Side-chain swaps in a nanobody against a bacterial DUF559 domain-containing protein

Target sequence: MGIGVARKFRQTSTIPEVKLWQYLRNRRFMWLKFRRQFLVGPYVVDFVCLSHKLVIELDGGQHADQLDYDNQRTEYLENLGFRVLRFWNTDVFSQFDALLEQIRQYIDI

Starting nanobody (VHH): QVQLVESGGGLVQAGGSLRLSCAASGYTFSIYMYGWFRQAPGKEREGVAAMLTGNGITLYADSVKGRFTISRDKGKNTVYLQMDSLKPEDTATYYCAASYKYSDSDGPDQWGQGTQVTVSS

Residues are numbered sequentially along each chain, without an antibody numbering scheme. The starting site centres on the target loop from Arg25 to Trp31. The binder's CDR3 meets its polar stretch, while residues from all three CDRs and the framework cover Met30 and Trp31. CDR2 also reaches the target helix running through Asp97 to Asp108.

All structures and binding outcomes here are computed, not measured. Each mutant is compared with the parent sequence, meaning the best design up to that point.

1. p.Leu59Met is predicted to be damaging. In CDR2, Leu59 lies against target Met30, Leu32, Arg104, Ile107 and Asp108, whereas the mutant cannot be placed reliably. Methionine is also hydrophobic, so the patch may prefer leucine's compact, branched shape.

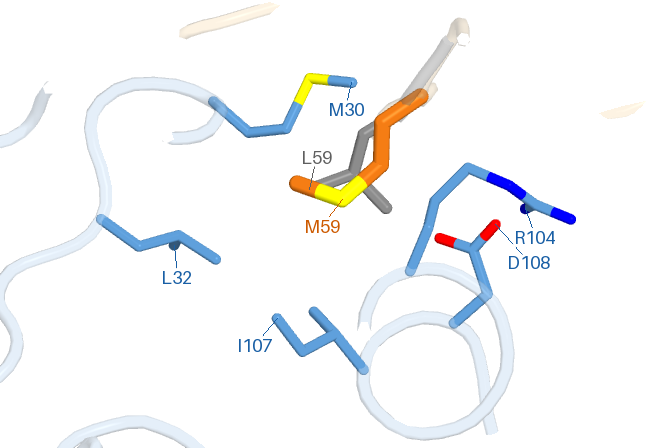
p.Leu59Met beside target Met30, Leu32, Arg104, Ile107 and Asp108, with the old side chain gray, the new one orange and target residues blue. These views use one predicted model apiece and draw its polar contacts as dashes; some don't hold up in repeat predictions, and the text doesn't count them.

2. p.Gly54Asp is predicted to be advantageous and enters the parent sequence. Neither residue at this CDR2 position touches the target consistently, and the neighbouring Asn55 stops resting against target Asp97. The contacts do not explain the gain.

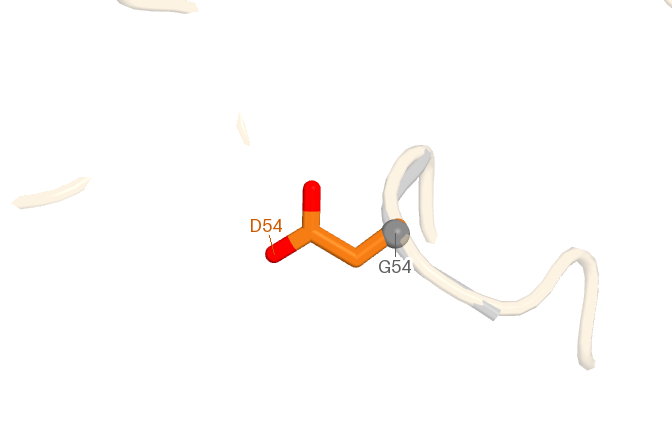
p.Gly54Asp, with no target residue close enough to draw.

3. For p.Leu52Gln, the predicted effect is severely damaging. Leu52 in CDR2 covers target Phe29 and Met30, and with glutamine no dependable binding position emerges. A flexible amide is probably a poor substitute against these nonpolar side chains.

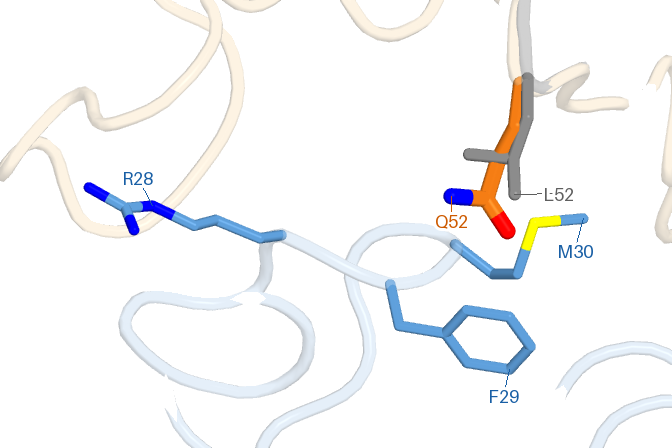
p.Leu52Gln with target Arg28, Phe29 and Met30.

4. p.Tyr100Thr is predicted to be very damaging. Tyr100 in CDR3 only grazes target Arg28, yet the mutant's placement becomes uncertain. So small a contact hardly explains the loss; the ring may help shape CDR3 itself.

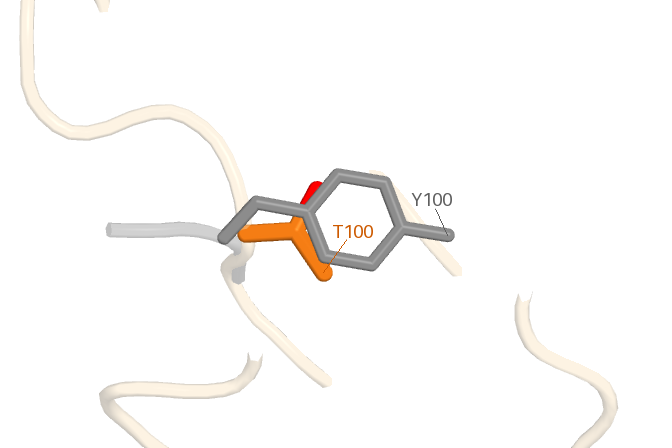
p.Tyr100Thr laid onto the earlier design's pose, with no target residue close enough to draw.

5. p.Tyr102Asp is predicted to be highly damaging. Tyr102, in CDR3, has no lasting contact with the target, but the mutant yields no reliable complex. No lost side-chain contact accounts for this.

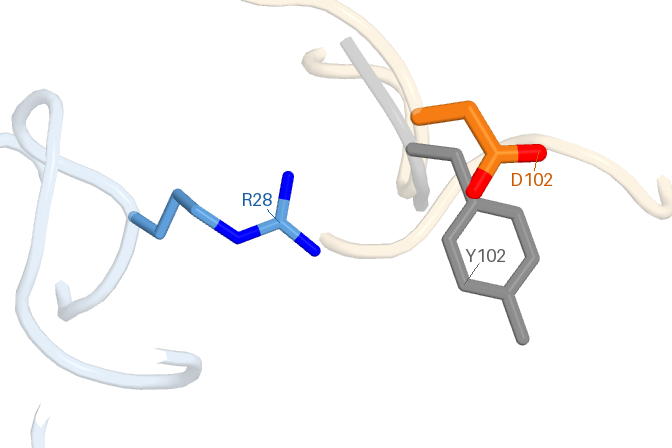
p.Tyr102Asp laid onto the earlier design's pose, with target Arg28.

6. Prediction marks p.Gly107Ile as strongly damaging. Gly107 in CDR3 brushes target Asn26, Arg27 and Trp31, while the isoleucine mutant finds no convincing fit. A branched side chain may crowd the target loop or forbid a backbone bend that glycine allows.

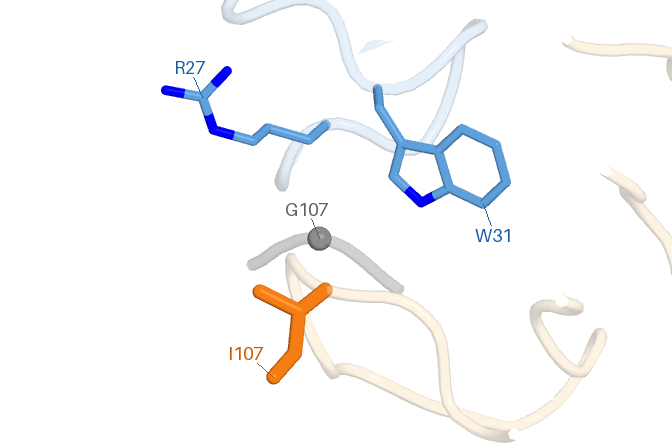
p.Gly107Ile with target Arg27 and Trp31.

7. p.Ala97Leu is predicted to be severely damaging. At the base of CDR3, the methyl group of Ala97 sits against target Trp31. The mutant cannot be positioned with confidence, which suggests too little room there for leucine.

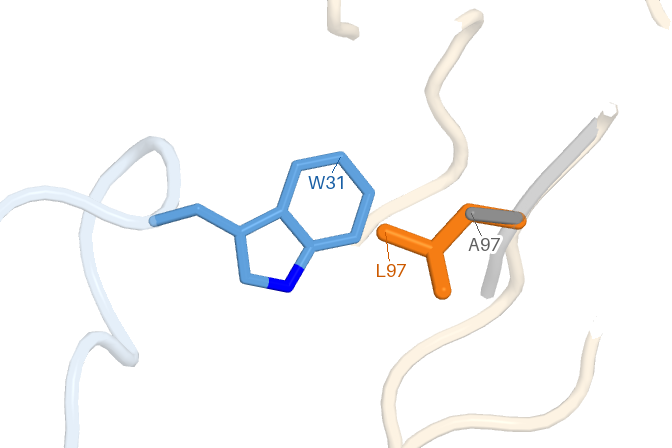
p.Ala97Leu laid onto the earlier design's pose, with target Trp31.

8. p.Leu52Tyr is predicted to be advantageous and is carried forward. The binder shifts on the target. Where leucine covered Phe29 and Met30, tyrosine lies against Tyr23 and Arg28 and hydrogen-bonds to the Tyr23 backbone. Binder Asp54 and Asn55 also gain hydrogen bonds to Tyr23. Binder Met33 moves from Met30 and Trp31 to Arg28, and binder Ala50 leaves Met30. The gain plausibly comes from this new polar anchorage on the helix just before the target loop.

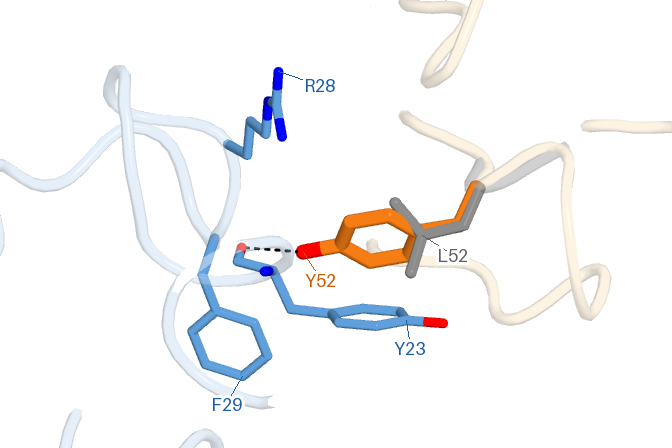
p.Leu52Tyr with the old binder laid onto the new pose, showing target Tyr23, Arg28 and Phe29.

9. In the new parent sequence, p.Gly107Ile is again predicted to be strongly damaging. Gly107 now forms a backbone-to-backbone hydrogen bond with target Asn26, and the mutant has no trustworthy placement. Such a close approach of two chains probably favors having no side chain.

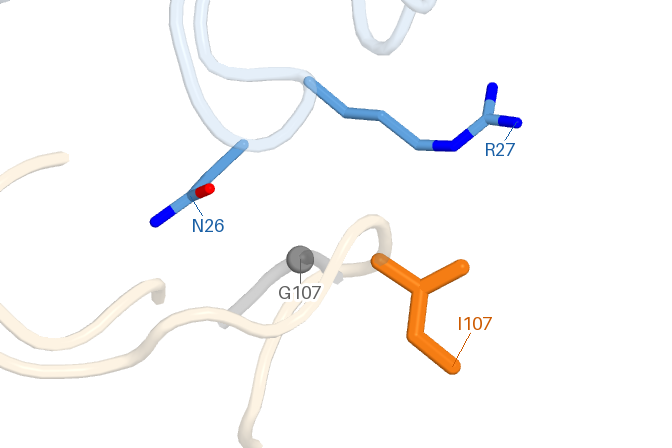
p.Gly107Ile with target Asn26 and Arg27.

10. p.Tyr52Phe is predicted to be very damaging. Phenylalanine still lies against target Tyr23 and Arg28, but the hydrogen bond to the Tyr23 backbone disappears. Since the swap removes only a hydroxyl, that group appears essential to tyrosine's advantage.

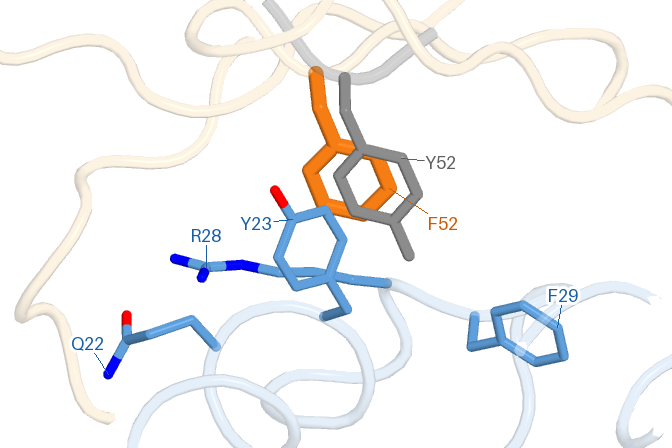
p.Tyr52Phe with target Gln22, Tyr23, Arg28 and Phe29.

11. For p.Asn55Arg, the prediction is severely damaging. Asn55 in CDR2 touches target Tyr23 and hydrogen-bonds to it. Arginine instead reaches Phe96 and forms a salt bridge with Asp97, while coming close to the likewise positive Lys19. Binder Tyr52 gains a hydrogen bond to the Arg28 backbone, and binder Ala61 loses contact with Trp31. The new bonds apparently cannot offset the repulsion and the lost hold on Tyr23.

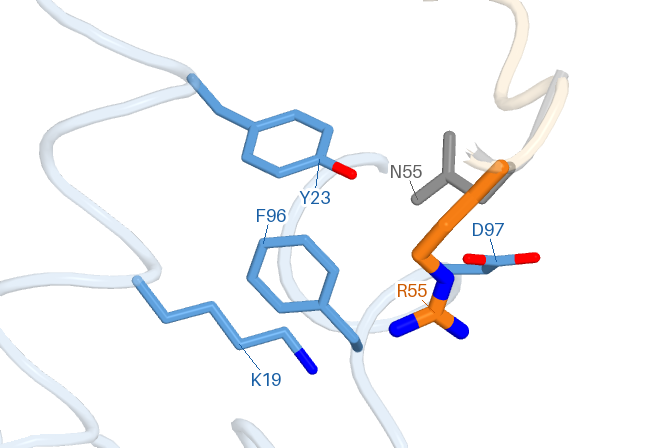
p.Asn55Arg with target Lys19, Tyr23, Phe96 and Asp97.

12. p.Tyr100Asp is predicted to be highly damaging. The backbone of Tyr100 hydrogen-bonds to target Arg28, which aspartate merely skims. Binder Asp106 gains a salt bridge with Lys33, and binder Ala61 leaves Trp31. As with threonine, removing the ring may disturb how CDR3 presents its backbone.

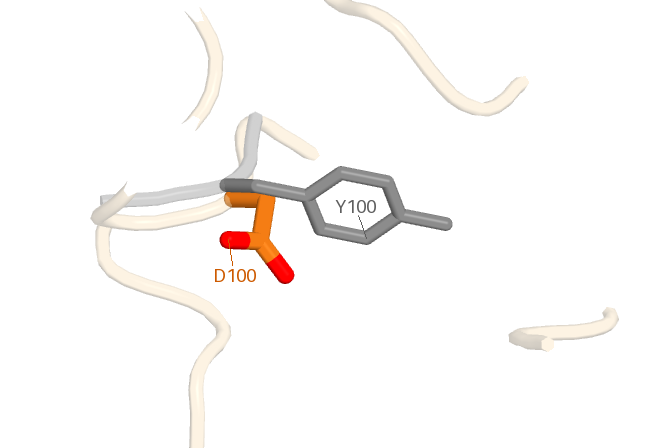
p.Tyr100Asp, with no target residue close enough to draw.

13. p.Leu59Arg is predicted to be severely damaging. In the shifted pose, Leu59 rests on target Phe29 and Met30, and with arginine the binding position is unresolved. A long, charged side chain likely suits this nonpolar patch poorly.

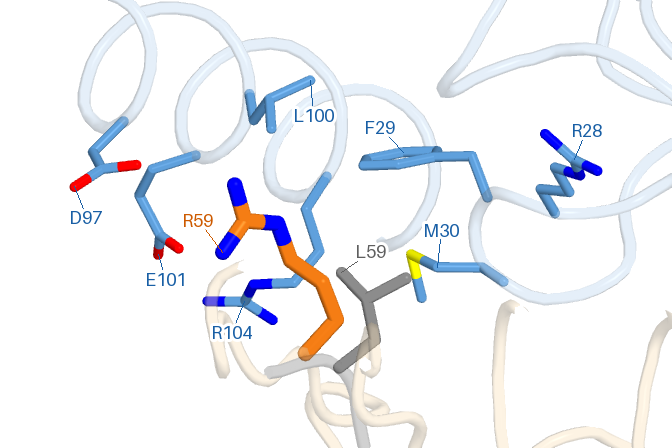
p.Leu59Arg with target Arg28, Phe29, Met30, Asp97, Leu100, Glu101 and Arg104.

14. p.Ser105Tyr is predicted to be tolerated, with no clear change, and is not kept. Both residues at this CDR3 position only brush target Asn26. Binder Asp106 trades its salt bridge with Arg27 for contact and a salt bridge with Lys33, and binder Ala61 loses Trp31. These changes seem to balance out.

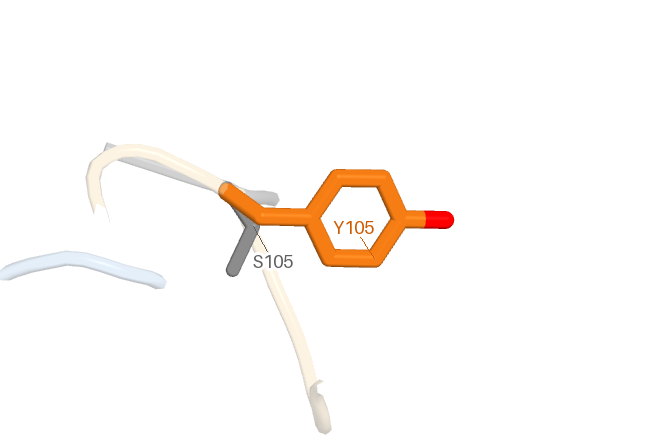
p.Ser105Tyr, with no target residue close enough to draw.

15. The modelled effect of p.Met33Gln is advantageous, and the swap joins the parent sequence. Met33 in CDR1 lies against target Arg28; glutamine keeps that contact and adds a hydrogen bond to the Arg28 backbone. Binder Tyr52 also bonds to that backbone, while binder Lys101 loses a backbone hydrogen bond to Arg25. An amide of similar length to methionine probably helps by satisfying exposed backbone groups.

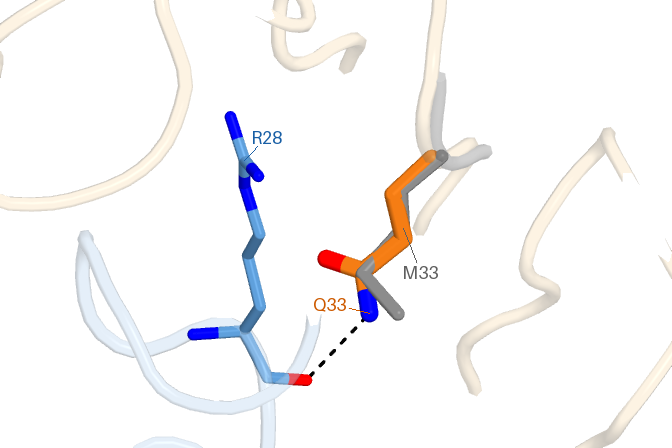
p.Met33Gln with target Arg28.

16. p.Asn55Asp is predicted to be tolerated but neutral, so asparagine stays. Aspartate preserves both the contact and the hydrogen bond with target Tyr23, although binder Asp54 loses its own bond to that residue. Either short polar side chain seems adequate.

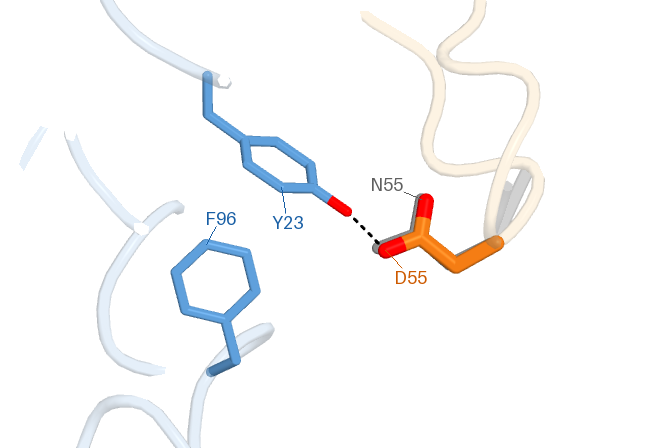
p.Asn55Asp with target Tyr23 and Phe96.

17. Tolerated without gain is the prediction for p.Ser105Thr, which is not adopted. Threonine, like serine, makes only glancing contact with target Asn26. Together with the tyrosine mutant, this suggests a permissive position.

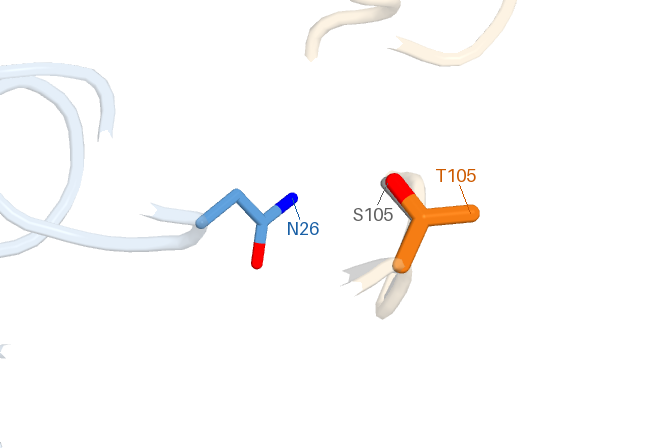
p.Ser105Thr with target Asn26.

18. p.Tyr102Glu is predicted to be tolerated, leaving the parent sequence unchanged. Neither side chain holds a contact with the target. The contrast with aspartate in mutant 5 could reflect the longer side chain or the different parent and pose; the two comparisons cannot separate these.

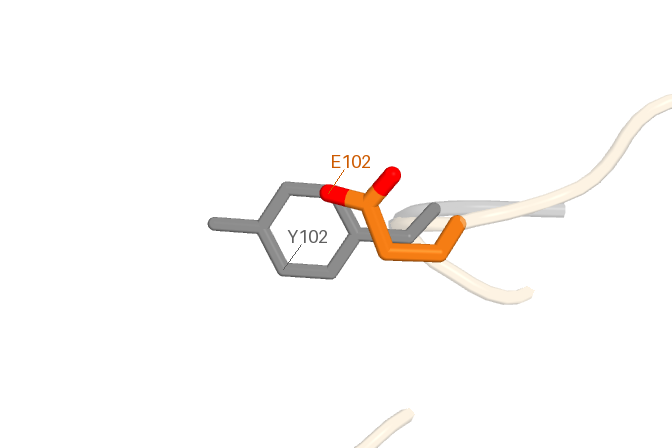
p.Tyr102Glu, with no target residue close enough to draw.

The best design overall is p.Met33Gln + p.Leu52Tyr + p.Gly54Asp. It has a confidently modelled interface and is predicted to bind far better than the starting nanobody.

Final sequence: QVQLVESGGGLVQAGGSLRLSCAASGYTFSIYQYGWFRQAPGKEREGVAAMYTDNGITLYADSVKGRFTISRDKGKNTVYLQMDSLKPEDTATYYCAASYKYSDSDGPDQWGQGTQVTVSS

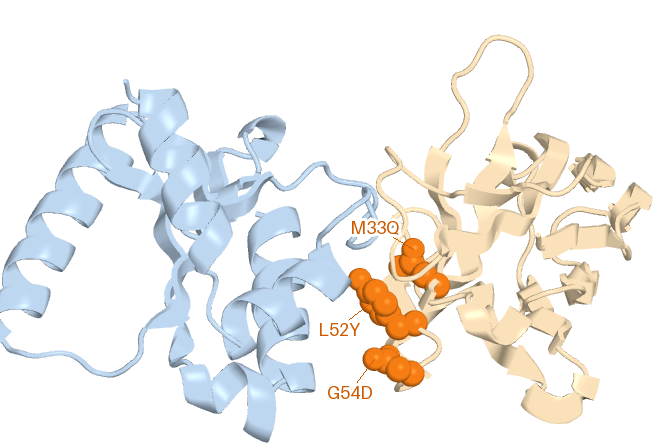
The whole final complex, with the target pale blue, the binder pale orange and the side chains that differ from the start as orange spheres.

The predictions favor a binder that hydrogen-bonds to target Tyr23 and the backbone of Arg28 while covering the nonpolar residues beside them. At binder position 52 they favor tyrosine, with both ring and hydroxyl, and at 33 a glutamine amide. Position 55 suits a short polar residue, asparagine or aspartate. Aspartate is favored over glycine at 54, although its gain precedes its bond to Tyr23. Leucine is preferred at 59, against target Phe29 and Met30, while framework Phe37 and Ala61 cover target Trp31.

In CDR3, the predictions favor keeping Tyr100 and Gly107, whose backbones bond to target Arg28 and Asn26. Binder Asp104 and Asp106 pair with target Arg25 and Arg27, though neither is varied here. Position 105 is permissive, and 102 accepts glutamate in the final background.

The swaps to avoid, on these predictions, are added bulk at 107 or, in the starting pose, at 97; arginine at 55 or 59; methionine at 59; glutamine or phenylalanine at 52; and small polar residues at 100. Aspartate at 102 is also disfavored in the starting pose.